User: The target is a bacterial DUF2442 domain-containing protein: MTTRAVSVNFDDDAMWVALEDGRTIGVPLAWFPRLLGASAEERAAVEISPFGLHWAGLDEDISLS
The starting design is an antibody Fv: VH: QVQLVQSGAEVKKPGSSVKVSCKASGGSFDDYKINWVRQAPGQGLEWMGGIIVAFDTTNYAQKFQGRVTITADKSTSTAYMELSSLRSEDTAVYYCARIDLDNKEYFFAMDVWGQGTTVTVSS VL: QSVLTQPPSASGTPGQRVTISCSGSSSNIGAVAVNWYQQLPGTAPKLLIYDNNKRPSGVPDRFSGSKSGTSASLAISGLQSEDEADYYCAAVLRSLGHDVFGGGIKLTVL

Here is the predicted structure of the unmutated complex.
Amino acid sequence: MTTRAVSVNFDDDAMWVALEDGRTIGVPLAWFPRLLGASAEERAAVEISPFGLHWAGLDEDISLS
Amino acid sequence: QVQLVQSGAEVKKPGSSVKVSCKASGGSFDDYKINWVRQAPGQGLEWMGGIIVAFDTTNYAQKFQGRVTITADKSTSTAYMELSSLRSEDTAVYYCARIDLDNKEYFFAMDVWGQGTTVTVSS
Amino acid sequence: QSVLTQPPSASGTPGQRVTISCSGSSSNIGAVAVNWYQQLPGTAPKLLIYDNNKRPSGVPDRFSGSKSGTSASLAISGLQSEDEADYYCAAVLRSLGHDVFGGGIKLTVL
Repeated sequence: MTTRAVSVNFDDDAMWVALEDGRTIGVPLAWFPRLLGASAEERAAVEISPFGLHWAGLDEDISLS
Repeated sequence: QVQLVQSGAEVKKPGSSVKVSCKASGGSFDDYKINWVRQAPGQGLEWMGGIIVAFDTTNYAQKFQGRVTITADKSTSTAYMELSSLRSEDTAVYYCARIDLDNKEYFFAMDVWGQGTTVTVSS
Repeated sequence: QSVLTQPPSASGTPGQRVTISCSGSSSNIGAVAVNWYQQLPGTAPKLLIYDNNKRPSGVPDRFSGSKSGTSASLAISGLQSEDEADYYCAAVLRSLGHDVFGGGIKLTVL
């Protein structure tokens, strides 16, 4: 089963991480204060890799383990 | 289908620590947020903290910050809650409960609960 | 000092309708979905209502939830003896991502 992220989308309260295996995992933004406080443009500037999500502009990394 | 099975009852002395396990079966543990909720005798439910398993990310209630550690082991589909510096007021039933994050319909609802683990702290 | 306030107890007789309240604020009930949990004596809590007013599979339609402003309500129509339990409202605090519970209400069926 693949655990790689394919895309990230946001609503007011949650981050939705789509995975390669078809799952979409929703998490409260409040658990990631730098993302909670960021603009839509800053949130959208994510680098997706096999290892996780990286926001260079926010100095935020989320590992998919 | 989905079950959470917790470790057995514990009797502890003040100042010691307890570690309670919560083993998940019948679902995809990676998709879970595992919450820990306790209930002192005759009292209500109190959220202690939780873990988003996929991201290995924790969040703790302010009351327990510095005393509680929540972890998850994906290889055994087991979450753990460790509470240190135990006091008599920590005597309670400790529950784990899951939120299936691959299910938008539940809106952060704890739809499966463990059976509870009684921890007694006495001097 | 629960963030969500519930009366400590309520009672009714079989066949009656009872309403159980939960008061909060603009930072919780006013901003986020409310869930309800039933705890039968000696058992773990069980999800009763989610997303303000939706029932999980297996929960009878005589249980209904609603929310107005900063308050939420659970209504039980056609009260039955097995409804005797503790009932908790719950929400996630938007600013912290913490789960919070009301103090719980003991419902007695006379």
How does it sit on the target?

Expert: Every structure and outcome here is a computed prediction, untested by experiment. Numbering runs sequentially along each chain, and antibody residues are marked heavy or light.

In CDR-H2, heavy F55 lies against target V17, V27, I62 and L64. Heavy K33, I52 and N59 surround target W31, to which the light G97 backbone hydrogen-bonds. In CDR-H3, heavy L101 pairs backbones with target G26. Salt bridges join heavy D31 to target R23 and light R94 to target D13.

User: Would heavy L101->I bind more weakly than this working design, or more strongly?

Expert: More weakly, the prediction says, so leucine stays. Leucine rests on target I25 and G26, whereas the isoleucine candidate cannot be placed reliably. Branching nearer the backbone may disturb the pairing with that strand.

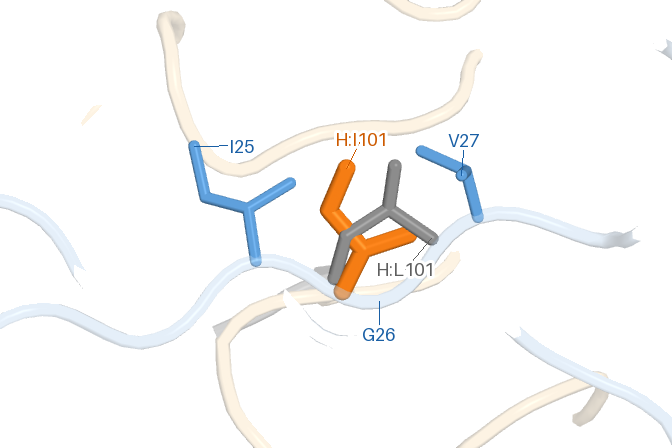
Heavy L101->I, with the old side chain gray, the new one orange and target I25, G26 and V27 blue. Each close-up shows one of several predicted models, with close polar atoms joined by dashes; some don't hold up in repeat predictions, and the text doesn't count them.

User: Is heavy L101->K tolerated without loss of affinity?

Expert: No, much predicted affinity is lost, and leucine stays again. No dependable pose emerges, but a charged side chain plausibly suits the nonpolar surface around target I25 poorly.

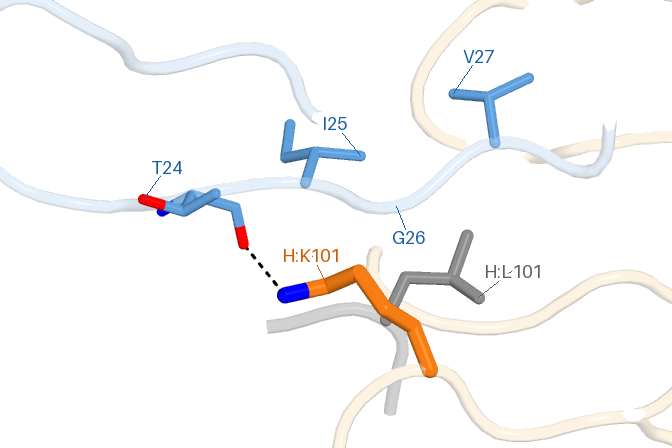
Heavy L101->K beside target T24, I25, G26 and V27.

User: Does heavy I52->Y with heavy D56->Q retain less affinity than the working design?

Expert: Yes, it is predicted to retain far less, and neither mutation is kept. Heavy I52 sits against target V27 and W31, while heavy D56 only grazes target S65. Tyrosine may be too bulky, but the new pose is uncertain and the two effects cannot be separated.

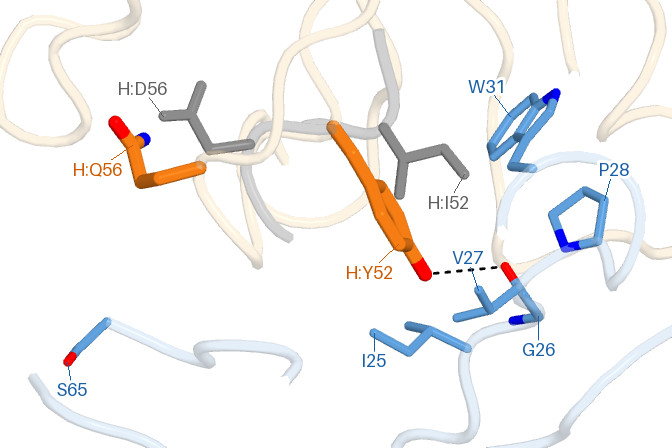
Heavy I52->Y and D56->Q with target V27, P28, W31 and S65.

User: Would heavy A54->I weaken binding or strengthen it?

Expert: It is predicted to strengthen it, and this becomes the working design. Alanine makes a backbone hydrogen bond with target S65, while isoleucine instead reaches target L64. Heavy F108 also gains target V27. The added nonpolar packing seems to outweigh the losses, which include heavy F55 on target V17, heavy L101's packing on target G26, and a hydrogen bond from heavy K74 to target S65.

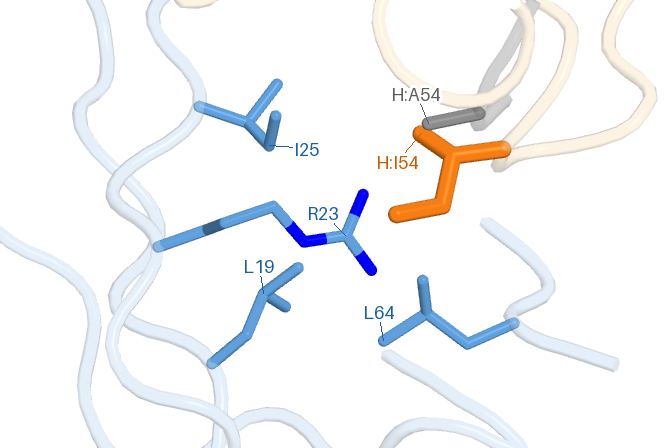
Heavy A54->I among target L19, R23, I25 and L64.

User: Are heavy F55->W and I99->M tolerated together?

Expert: No, computed affinity falls, so both are dropped. Tryptophan keeps phenylalanine's contacts with target I62 and L64 and adds V17 and V27, while methionine meets target W31 as isoleucine does. However, heavy I54 loses target L64. The larger ring may displace its neighbour, though neither mutation is tested alone.

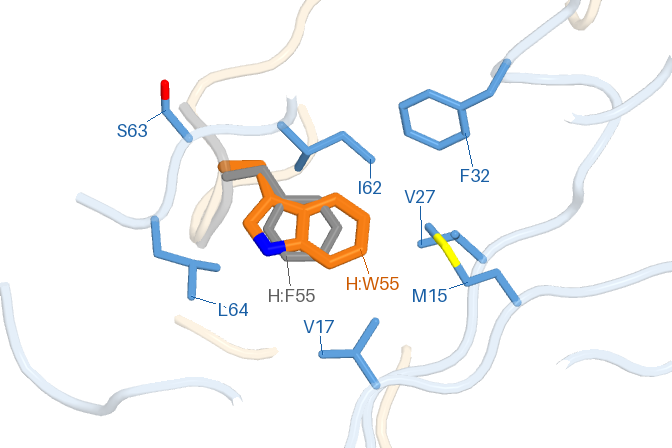
Heavy F55->W with target V17, V27, I62 and L64.

User: Does the light V32->L candidate retain less affinity?

Expert: No, predicted affinity is about the same, and the working design stands. Valine skims target A30 and leucine skims target D13, so neither appears to contribute much. Elsewhere, heavy I54 gains target I25 and heavy F55 regains target V17, while heavy F108 leaves target V27.

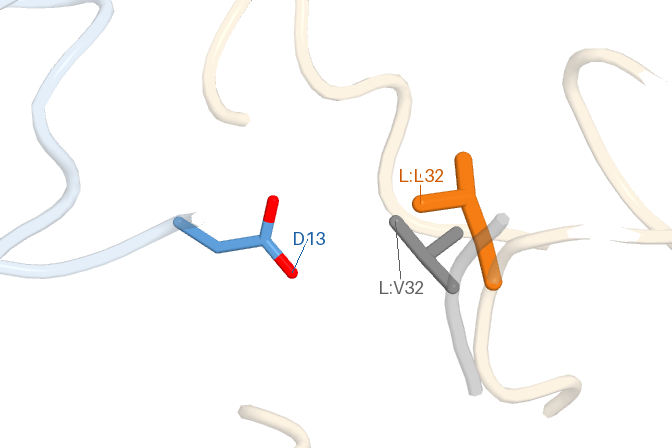
Light V32->L near target D13, with the old binder laid onto the new pose.

User: Would heavy D30->E with light V32->I bind more weakly or more strongly?

Expert: Far more strongly in the prediction, and both enter the working design. Glutamate keeps aspartate's salt bridge to target R23, while light I32 has no steady contact in place of valine's faint one. Heavy W47, I54 and F55 pick up target W31, I25 and V17 respectively, and heavy F108 loses target P28. The longer acid might let the loops settle better, but the contacts neither explain so large a gain nor assign it to either mutation.

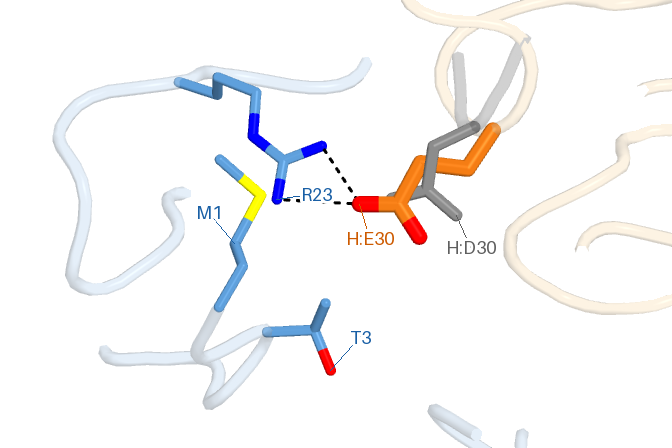
Heavy D30->E with target M1, T3 and R23.

User: Can heavy T57->M be made without losing affinity?

Expert: No, modelled affinity drops, so threonine stays. Methionine keeps the contact with target F32 and reaches I62, but the pose shifts. Heavy I99, L101 and F108 gain contacts, while heavy W47, I52 and I54 lose target W31, V27 and I25 respectively. The longer side chain may push CDR-H2 out of place.

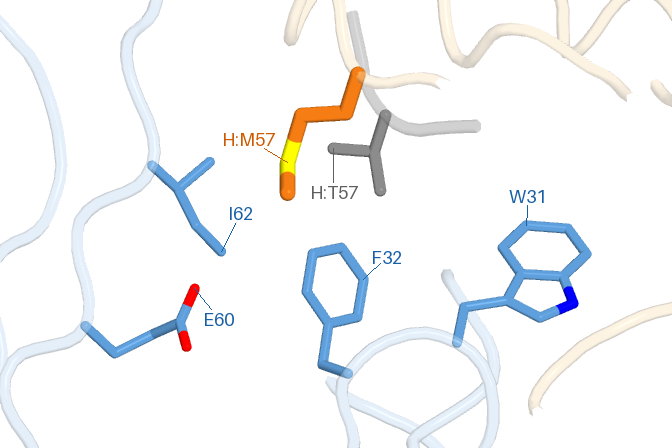
Heavy T57->M near target W31, F32, E60 and I62.

User: Does heavy I54->V with heavy L101->Y hold less affinity?

Expert: Yes, far less is predicted, and both are discarded. Valine only brushes target I25 and L64, which isoleucine packs against. Tyrosine spreads along target I25 to P28 but lacks leucine's backbone hydrogen bond to G26, and heavy D102 loses its bond to target T24. Thinner packing, lost strand pairing or both could be responsible.

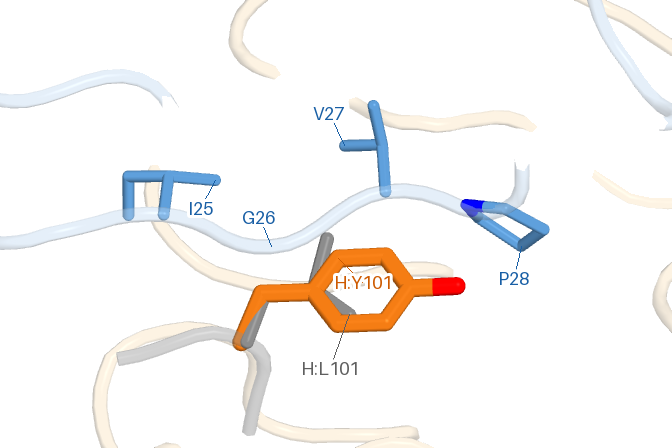
Heavy L101->Y along target I25, G26, V27 and P28.

User: Would heavy D102->S be a weaker or a stronger binder?

Expert: It is expected to be weaker, so aspartate remains. Aspartate lies against target R23 and hydrogen-bonds to the T24 backbone, whereas serine scarcely reaches T24 and I25. The lost bond probably matters, as may the lost negative charge beside an arginine.

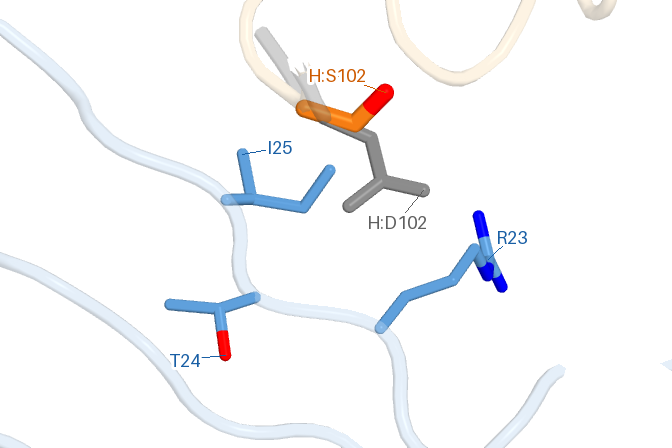
Heavy D102->S beside target R23, T24 and I25.

User: Is heavy T57->K tolerated with affinity intact?

Expert: No, predicted affinity declines, and it is not kept. Lysine touches target F32 as threonine does, and heavy F108 regains target P28, so the contacts give no clear cause. Taken with methionine, it suggests that long side chains fit poorly here.

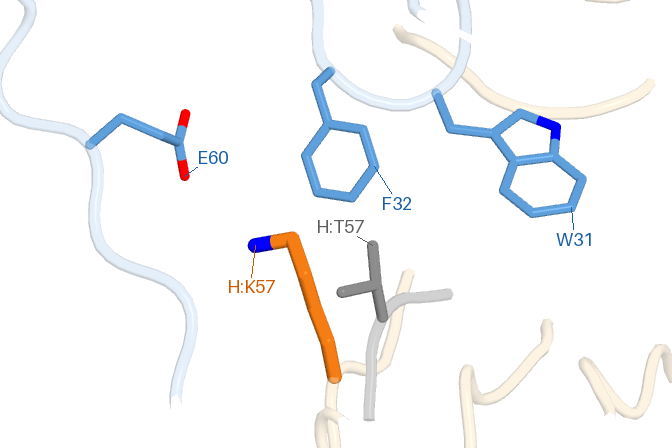
Heavy T57->K near target W31, F32 and E60.

User: Does heavy S28->D with heavy K104->V retain less affinity?

Expert: Yes, less by the computation, so the working design is unchanged. Aspartate turns serine's marginal contact with target R23 into a salt bridge, while valine keeps lysine's contact with target W16 but not T24. Another acid may add little where heavy E30 and D31 already engage that arginine, though either mutation could cause the decline.

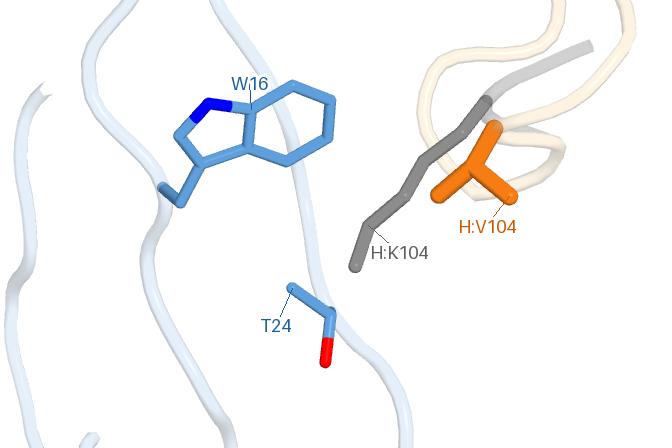
Heavy K104->V with target W16 and T24.

User: Would heavy I52->F bind more weakly or more strongly?

Expert: Far more weakly, as modelled, so isoleucine stays. Phenylalanine keeps target W31 and F32 but loses V27. Despite new contacts elsewhere, heavy W47, F55 and T57 lose target W31, V17 and F32 respectively. An aromatic ring probably crowds this site, which also fits the tyrosine candidate.

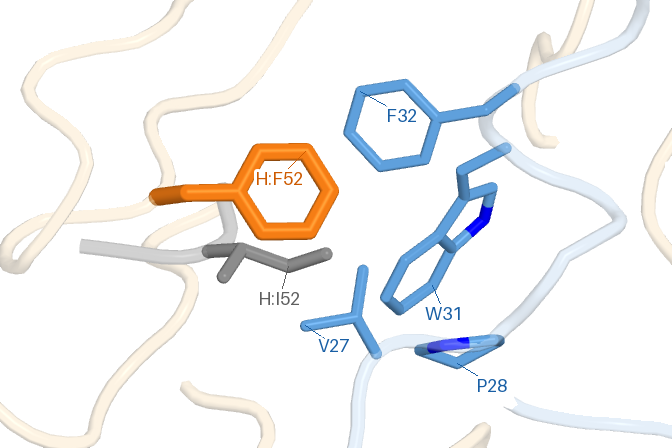
Heavy I52->F among target V27, P28, W31 and F32.

User: Are heavy T57->K and D102->S tolerated in combination?

Expert: No, predicted affinity is lost, as with each alone, and neither is kept. Lysine still meets target F32, and serine again gives up target R23 and the bond to T24. Heavy F108 regains target P28, apparently without making up the difference.

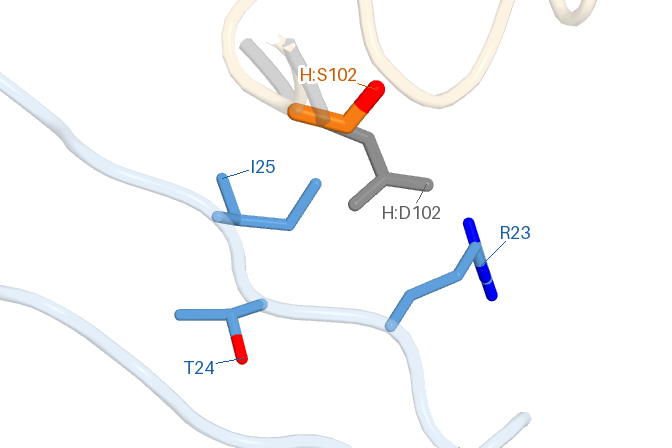
Heavy D102->S with target R23, T24 and I25.

User: Does heavy K33->L retain less affinity than the working design?

Expert: No, it is predicted to hold more, and it is carried forward. Lysine rests on target W31, while leucine covers both W31 and P28. Heavy F108 also returns to target P28, though heavy W47 leaves W31. A nonpolar side chain likely suits these two rings better than a charged one.

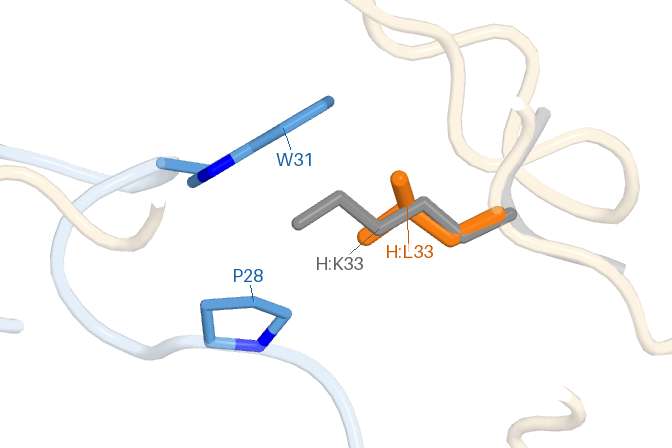
Heavy K33->L beside target P28 and W31.

User: Which design ranks best overall?

Expert: The one carrying heavy D30->E, K33->L and A54->I with light V32->I. It is predicted to bind far better than the start, and its interface is modelled with confidence.

Its sequence is: VH: QVQLVQSGAEVKKPGSSVKVSCKASGGSFEDYLINWVRQAPGQGLEWMGGIIVIFDTTNYAQKFQGRVTITADKSTSTAYMELSSLRSEDTAVYYCARIDLDNKEYFFAMDVWGQGTTVTVSS VL: QSVLTQPPSASGTPGQRVTISCSGSSSNIGAIAVNWYQQLPGTAPKLLIYDNNKRPSGVPDRFSGSKSGTSASLAISGLQSEDEADYYCAAVLRSLGHDVFGGGIKLTVL

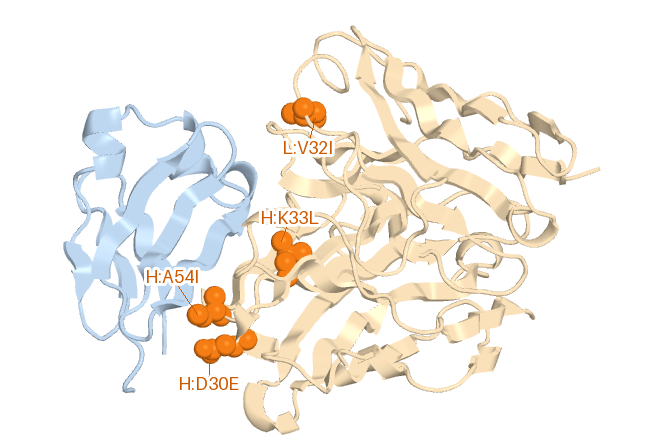
The whole final complex, with the target pale blue, the binder pale orange and side chains that differ from the start as orange spheres.

User: What does this target want from a binder?

Expert: The predictions favor closely fitted nonpolar side chains at the centre: heavy L33 on target P28 and W31, heavy I52 on target V27, W31 and F32, heavy I54 on target I25 and L64, and heavy F55 on target V17, V27, I62 and L64. They also favor hydrogen bonds to the target strand, from heavy L101 to the G26 backbone and from heavy D102 to the T24 backbone. Around these, the best design sets acids at heavy 30 and 31 against target R23, and light R94 against target D13.

They disfavor aromatic rings at heavy 52, long side chains at heavy 57, serine at heavy 102 and the replacements tried for heavy L101. Heavy W55, V54, Y101 and V104 appear only in paired mutations, so the case against each is less certain. Overall, the predictions favor added packing that preserves the pose and strand pairing over simply touching more of the target.